Target, a CGNR zinc finger from Pseudomonadota: MDHNTLSTKLRIGSPPAPGNLALLEGFLNTWSEEMGIDDFETAQSAEAWLRSVDLWRGAQKLTQAQHQKLVKFRSNLRAWILNKDRTQPLNELISEISFQAEFTSTGEVQFQSTGAPFQRALGSLIDLVSKSQQDGTWDRLKCCELPTCGWAFYDSTRSRTKRWCSMKTCGSRHKAREYYKRNR

Starting design, a 66-residue minibinder: MSEKEEEIVEELLRIETSAEHLEQRVEKQAPIYGESPIGREYFEDRVEVYASKILRRLEEVLEKAQ

Computed backbone of the complex, before any changes:
């Protein structure tokens, strides 16, 4: 299948999650519990993902230590989304992340992540979290509450109360498990 | 329902979940990879990997049913 044909087939009529949240959703979903697939299985594979979404440029390689930090950050971000009182592990992982403020030509203040490629990549993800908190959409990025799933999804509902990535699948699986527990 | 039947039903539910996740990847995630050949080739490769995993799980269900 040529590139143009596939690109046409992948055009989706429904809009995706807002841009700030789309990349974060994609980042969290580099691990799929349901499939047992980890896009970050190795430093090389994690680097490939970072390059694929334009978070890593240049010739420098992602080290094994940086890979481990990235995987831990993904896991702790998911845990924090599921339970908001777990911030300390995240702060330890981002302790060397830095930003530089600047005034733009239009008079706006913006912050740019700085440092080595890894620090800039992680800083960019953190900046997206901050921006989505500022625009009020952060609490719409959720992880499925079924323990064997954890899939990140965007809650577009007015009430912002979705617990499952899908009621048809994970919601029903939860209800069935609760029924059997009560009716043993 | 027997233990074997329960295992088959659970695996089918996991397959359905996985297919829905793949649909969400295709529907929602394509834009994060941009228009560059690097991003598009990566995305296409990952779609193929995930689809192949779903196929393998279906083959495993067929084996259990025999």
């Amino acid at each position: 299948m040529d590139h143009n044909t596939l690109s046409t087939k992948l055009r989706i009529g429904s809009p995706p999650a807002p841009g700030n949240l789309a990349l974060l959703e994609g980042f969290l979903n580099t691990w799929s519990e349901e499939m047992g697939i980890d896009d970050f299985e190795t430093a090389q594979s994690a680097e490939a993902w970072l390059r694929s979404v334009d978070l890593w440029r240049g010739a420098q390689k992602l080290t094994q230590a940086q890979h481990q930090k990235l995987v831990k950050f993904r896991s702790n971000l998911r845990a924090w989304i599921l339970n908001k009182d777990r911030t300390q592990p995240l702060n330890e992982l981002i302790s060397e992340i830095s930003f530089q403020a600047e005034f733009t030509s239009t008079g706006e203040v913006q912050f740019q992540s700085t440092g080595a490629p890894f620090q800039r990549a992680l800083g960019s993800l953190i900046d997206l979290v901050s921006k989505s908190q500022q625009d009020g959409t952060w609490d719409r990025l959720k992880c499925c509450e079924l323990p064997t799933c954890g899939w990140a999804f965007y809650d577009s509902t007015r009430s912002r109360t979705k617990r499952w990535c899908s009621m048809k699948t994970c919601g029903s699986r939860h209800k069935a498990r609760e029924y059997y527990k009560r009716n043993r | 329902m027997s233990e074997k039947e329960e295992e088959i039903v659970e695996e089918l539910l996991r397959i359905e979940t996985s297919a829905e996740h793949l649909e969400q990847r295709v529907e929602k995630q394509a834009p994060i990879y941009g228009e560059s050949p690097i991003g598009r080739e990566y995305f296409e490769d990952r779609v193929e990997v995930y689809a192949s995993k779903i196929l393998r799980r279906l083959e495993e269900v067929l084996e259990k049913a025999q």

The binder met the target with two helices. Helix 1 ran from target Arg173 and Thr169 past Trp151 to Ala22 and Val53. Helix 2 covered the target loop bearing Met35, Ile37 and Asp39, and reached Trp49. All structures and outcomes here came from computer prediction, and none was measured in an experiment.

Round 1 combined L13E, E20N and R46H, which together were predicted to impair binding. Binder Glu20 had hydrogen-bonded to target Ser166 and Thr169, which the shorter Asn only grazed. His46 gave up the binder's salt bridge to target Asp39, while Glu13 kept leucine's contact with target Arg173. Either polar loss could have mattered.

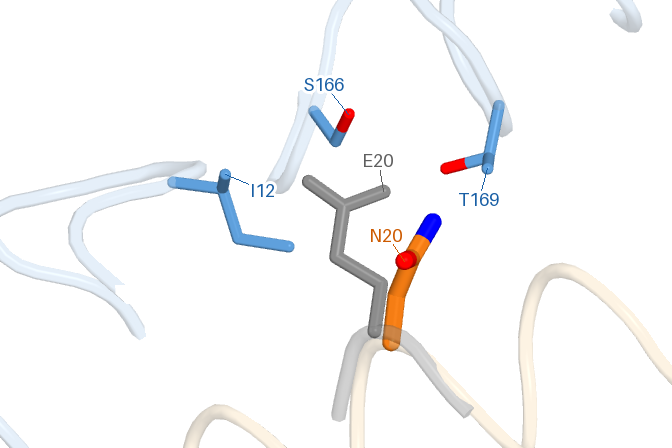
E20N near target Ile12, Ser166 and Thr169, with the old side chain gray, the new one orange and target residues blue. In every panel, a dashed line is a polar contact in that particular model; the text follows the consensus of the predictions, so the two can differ.

In round 2, G39F, R46Y and K53E ranked far worse. Binder Tyr46 traded the Asp39 salt bridge for contact with target Ile37, and Glu53 largely lost lysine's hold on target Met35 and Ile37. Phe39 reached target Ser52, but the binder shifted, and its Tyr33 lost a hydrogen bond to target Trp49.

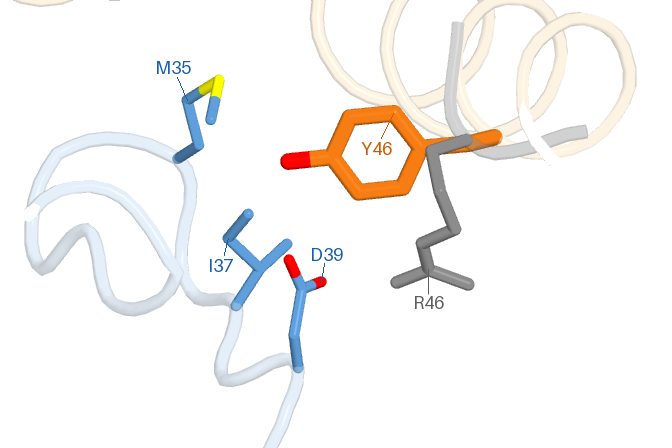
R46Y beside target Met35, Ile37 and Asp39.

Round 3's pair, Q29Y and K53M, was computed to be unfavorable. Binder Tyr29 replaced a hydrogen bond to the target's Gly26 backbone with bonds to Glu25 and Asn29. Met53 kept target Ile37 but lost Met35, possibly outweighing those additions.

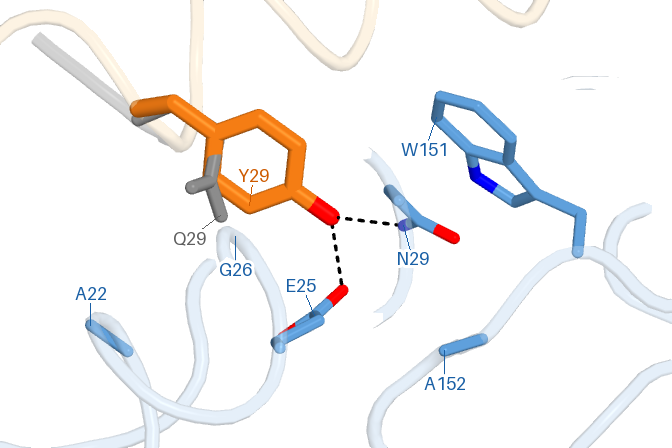
Q29Y among target Ala22, Glu25, Gly26, Asn29, Trp151 and Ala152.

E16P, I32V and Y50Q, in round 4, were predicted to impair binding greatly. Binder Pro16 lost glutamate's salt bridge to target Lys168, and proline tends to disrupt helices. Gln50 still lay against target Met35 and Ile37 but lacked tyrosine's hydrogen bond to Asp39. Val32 kept all of isoleucine's partners, making it the least likely cause.

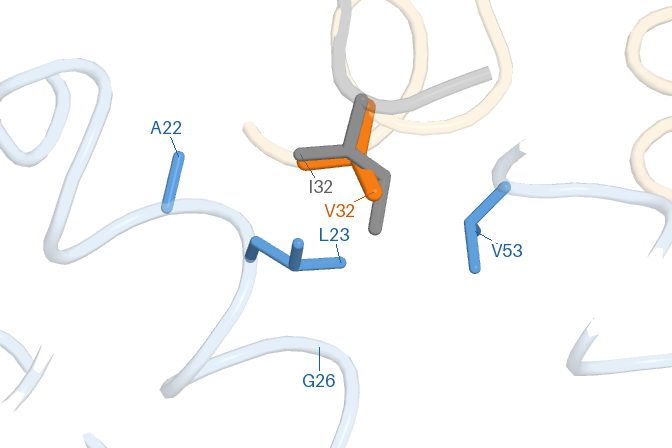
I32V facing target Ala22, Leu23, Gly26 and Val53.

Round 5 tried Q24E and R40K, and the ranking hardly moved. Binder Glu24 preserved the hydrogen bond to target Trp151, though it brought negative charge near target Glu25. Neither side chain at binder position 40 made lasting contact.

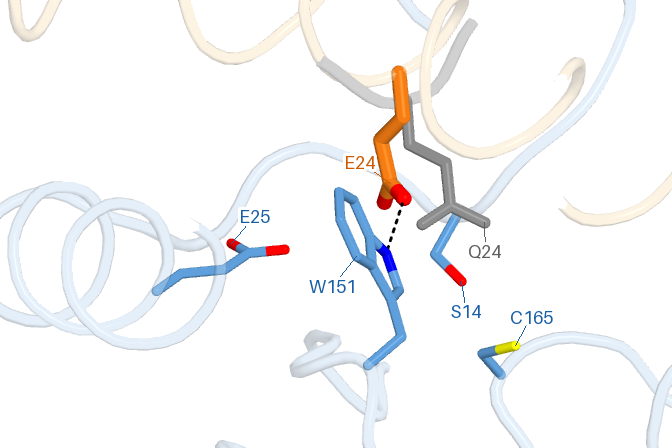
Q24E with target Ser14, Glu25, Trp151 and Cys165.

Round 6, with E10H, T17Q and S18K, ranked much worse. Binder His10 abandoned the salt bridge to target Arg173. Gln17 added contacts with target Thr169 and Cys170, and Lys18 paired with target Glu34. The lost bridge, or crowding where small residues had sat, may have outweighed these gains.

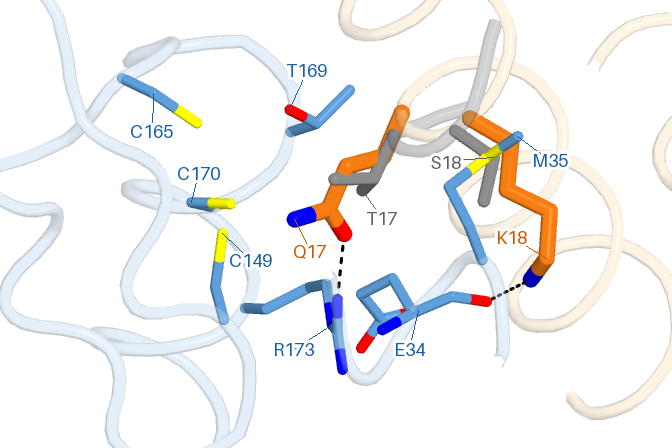
T17Q and S18K near target Glu34, Met35, Thr169, Cys170 and Arg173.

Q29E and I38L were computed to be strongly unfavorable in round 7. Binder Glu29 bonded to target Asn29 instead of the Gly26 backbone, and Leu38 settled against target Arg51. Elsewhere, binder Tyr50 lost its bond to target Asp39. A new negative charge near target Glu25 may have hurt, but the contacts did not clearly explain so large a drop.

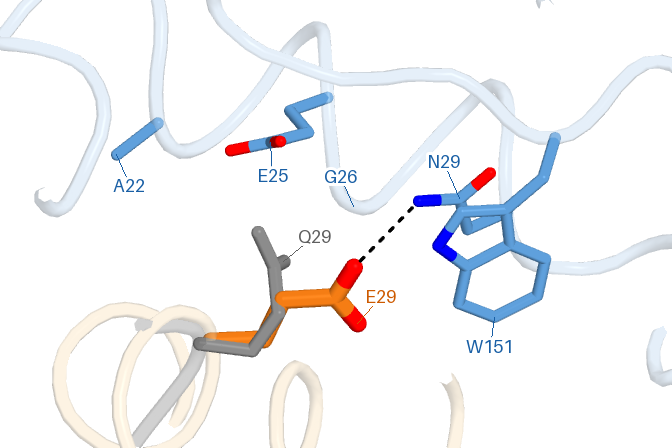
Q29E near target Glu25, Gly26, Asn29 and Trp151.

Round 8 introduced K28H and R57M, which were predicted to improve binding. Binder Lys28 had only brushed the target, whereas histidine hydrogen-bonded to the Ser14 backbone and rested against Pro15 and Pro16, a plausible fit for a flat ring. Met57 gave up arginine's bond to the target's Glu34 backbone. Both substitutions entered the working design, with their separate effects unknown.

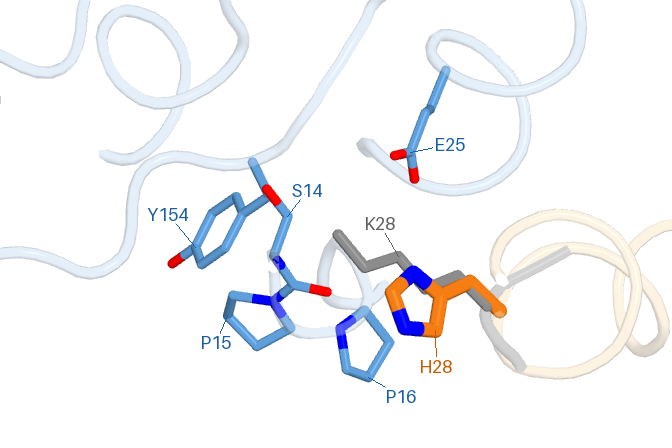
K28H beside target Ser14, Pro15, Pro16, Glu25 and Tyr154.

In round 9, E20D, R25N and Q29D ranked worse than this new working design. Binder Asp20 lost the hydrogen bond to target Ser166, and Asn25 stayed against target Trp151 but lost the bond to the Asn29 backbone. Asp29 made no lasting contact. All three were shorter side chains, suggesting that reach mattered.

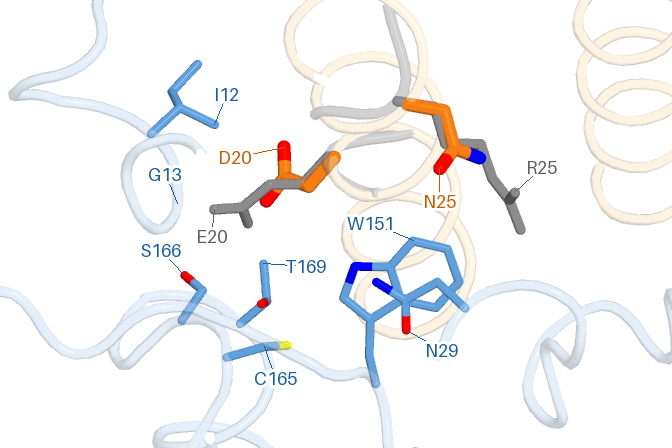
E20D and R25N with target Asn29, Trp151, Ser166 and Thr169.

Round 10's I32V and Y33H left predicted binding about the same. Binder Val32 retained target Ala22 and Val53 but lost Leu23. His33 moved the hydrogen bond from target Trp49 to Ser52. This patch seemed to tolerate smaller residues of similar character, and the working design stayed as it was.

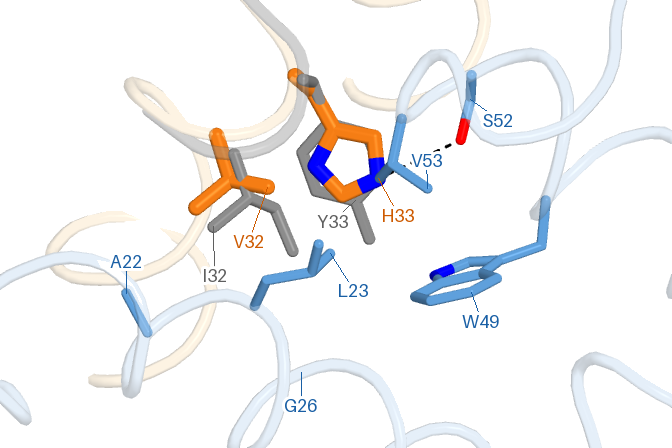
I32V and Y33H against target Ala22, Leu23, Trp49, Ser52 and Val53.

E16F, Y50Q and K53F, in round 11, were computed to be highly unfavorable. As in round 4, the binder lost both the salt bridge from position 16 to target Lys168 and the hydrogen bond from position 50 to target Asp39, so the two could not be separated. Phe53 also exchanged target Ile37 for Gly36.

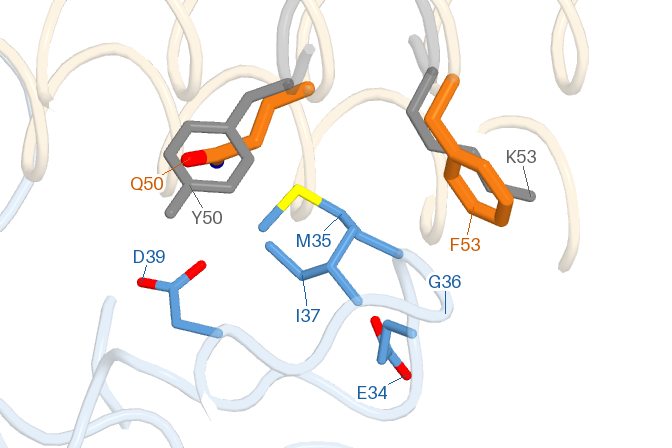
Y50Q and K53F along target Glu34, Met35, Gly36, Ile37 and Asp39.

Round 12 made Q29E, Y42I and Y50H and ranked far worse. Binder Ile42 lost tyrosine's contact with target Trp49, His50 kept target Ile37 without Met35 or Asp39, and Glu29 only skimmed the surface. Both tyrosines may have needed their full length, although Q29E had also accompanied the large drop in round 7.

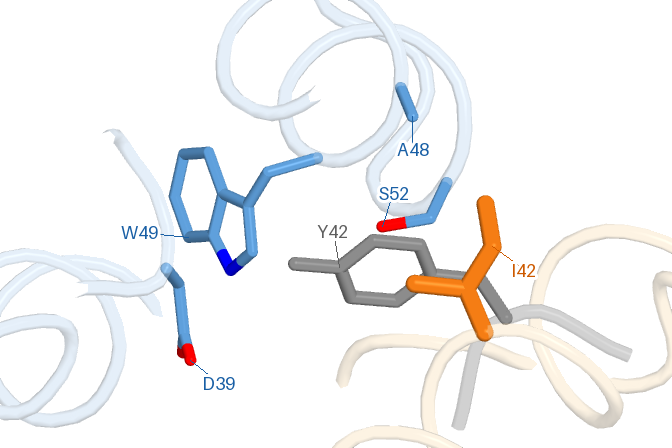
Y42I near target Asp39, Ala48, Trp49 and Ser52.

In round 13, E23A, Q24M and K53R were predicted to improve binding. Binder Met24 replaced a hydrogen bond to target Trp151 with packing against that ring and Ser14, a role suited to its flexible, nonpolar chain. Arg53 kept lysine's contacts with target Met35 and Ile37 and added a bond to the Met35 backbone. Ala23 gave up a salt bridge to target Arg11, and binder Ile32 left its hydrophobic patch. All three substitutions were carried forward, with the credit shared.

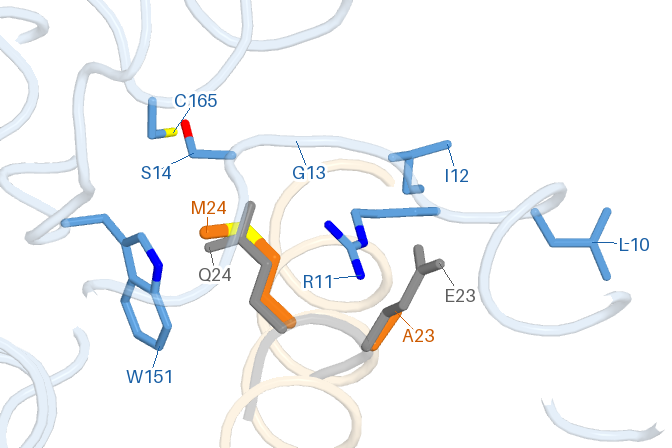
Q24M and E23A near target Arg11, Ile12, Ser14 and Trp151.

Round 14's L13Y, H21D and R46L ranked far below the updated working design. Binder His21 had lain against target Trp151 and Cys165, and aspartate left both for Met35. Leu46 lost the salt bridge to target Asp39, Tyr13 moved off target Arg173, and the binder as a whole repositioned.

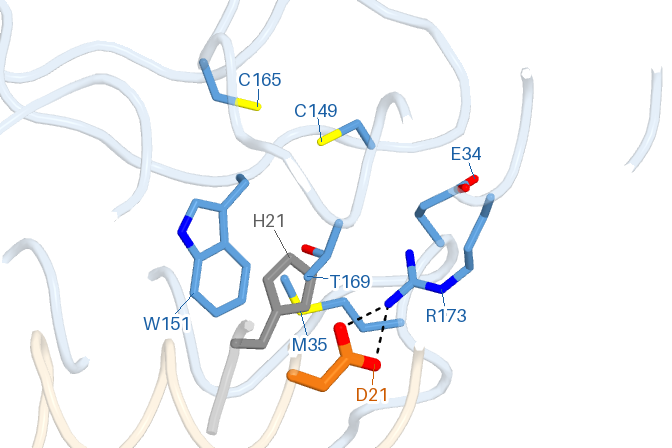
H21D among target Glu34, Met35, Trp151 and Cys165.

E20R and H28A, in round 15, were computed to be roughly neutral. Binder Arg20 lost glutamate's hydrogen bonds but still touched target Ser166 and bonded to the Ile12 backbone, hinting that length mattered more than charge. Ala28 kept only target Pro16, so histidine's other contacts were either dispensable or offset by Arg20. Neither substitution was kept.

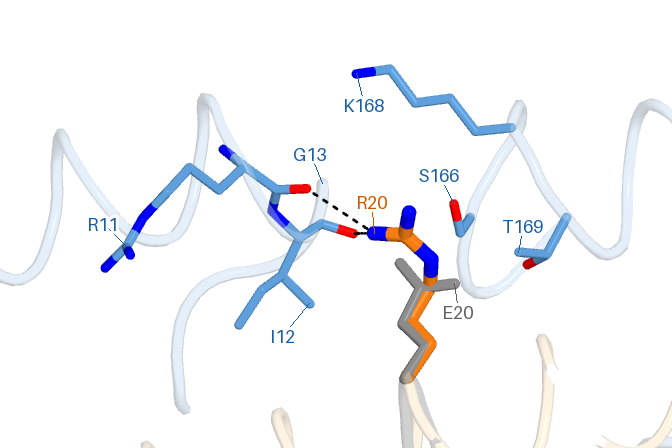
E20R near target Ile12, Gly13, Ser166 and Thr169.

Round 16 paired L13Y with L22I and ranked level with the working design, which stayed unchanged. Binder Tyr13 lay against target Arg173 as leucine had, and Ile22 made firmer contact with target Met35. Tolerance of tyrosine here pointed to H21D or R46L as the likelier trouble in round 14.

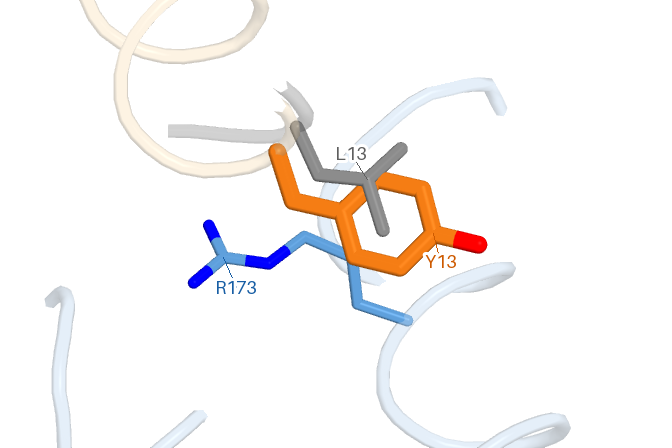
L13Y beside target Arg173.

In round 17, E27D, I38V and I54V were predicted to impair binding. Binder Asp27 gained a hydrogen bond to target Ser7, and Val38 remained as peripheral as isoleucine. Val54, one carbon smaller, nearly lost contact with target Met35, a plausible cost, though packing also changed around binder Met24 and His28.

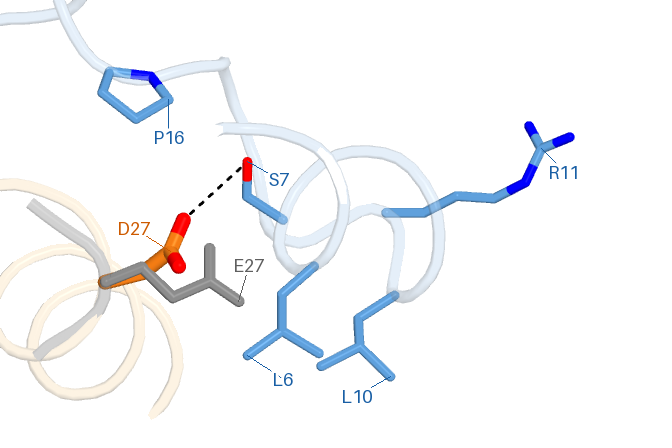
E27D near target Leu6, Ser7, Leu10, Arg11 and Pro16.

The best design came from round 13 and carried E23A, Q24M, K28H, K53R and R57M. It ranked better than the start, with a confidently predicted interface.

Final design: MSEKEEEIVEELLRIETSAEHLAMRVEHQAPIYGESPIGREYFEDRVEVYASRILRMLEEVLEKAQ

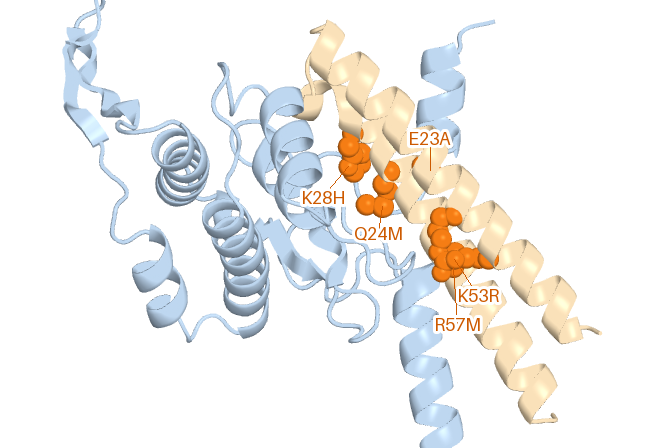
The final complex, with the target pale blue, the binder pale orange and side chains that differ from the start as orange spheres.

The predictions favored a binder that covered the target's Met35–Asp39 loop with both packing and polar bonds. That meant binder Tyr50 and Arg46 reaching target Asp39, a long positive side chain at 53 across Met35 and Ile37, and Ile54 against Met35. Around target Trp151, they favored binder His21, Met24 and Arg25, with a long side chain at 20 reaching target Ser166. Binder Tyr42 stayed against target Trp49, while Glu10, Glu16 and the small Thr17 and Ser18 held the other end. His28 suited the target's prolines but did not appear essential, and binder positions 13, 32 and 33 allowed some variation.

The predictions disfavored combinations that replaced binder Arg46 or Tyr50, shortened position 20, put an acid at 21 or 29, or removed the positive charge at 53. Because substitutions always came in groups, each preference remained an inference.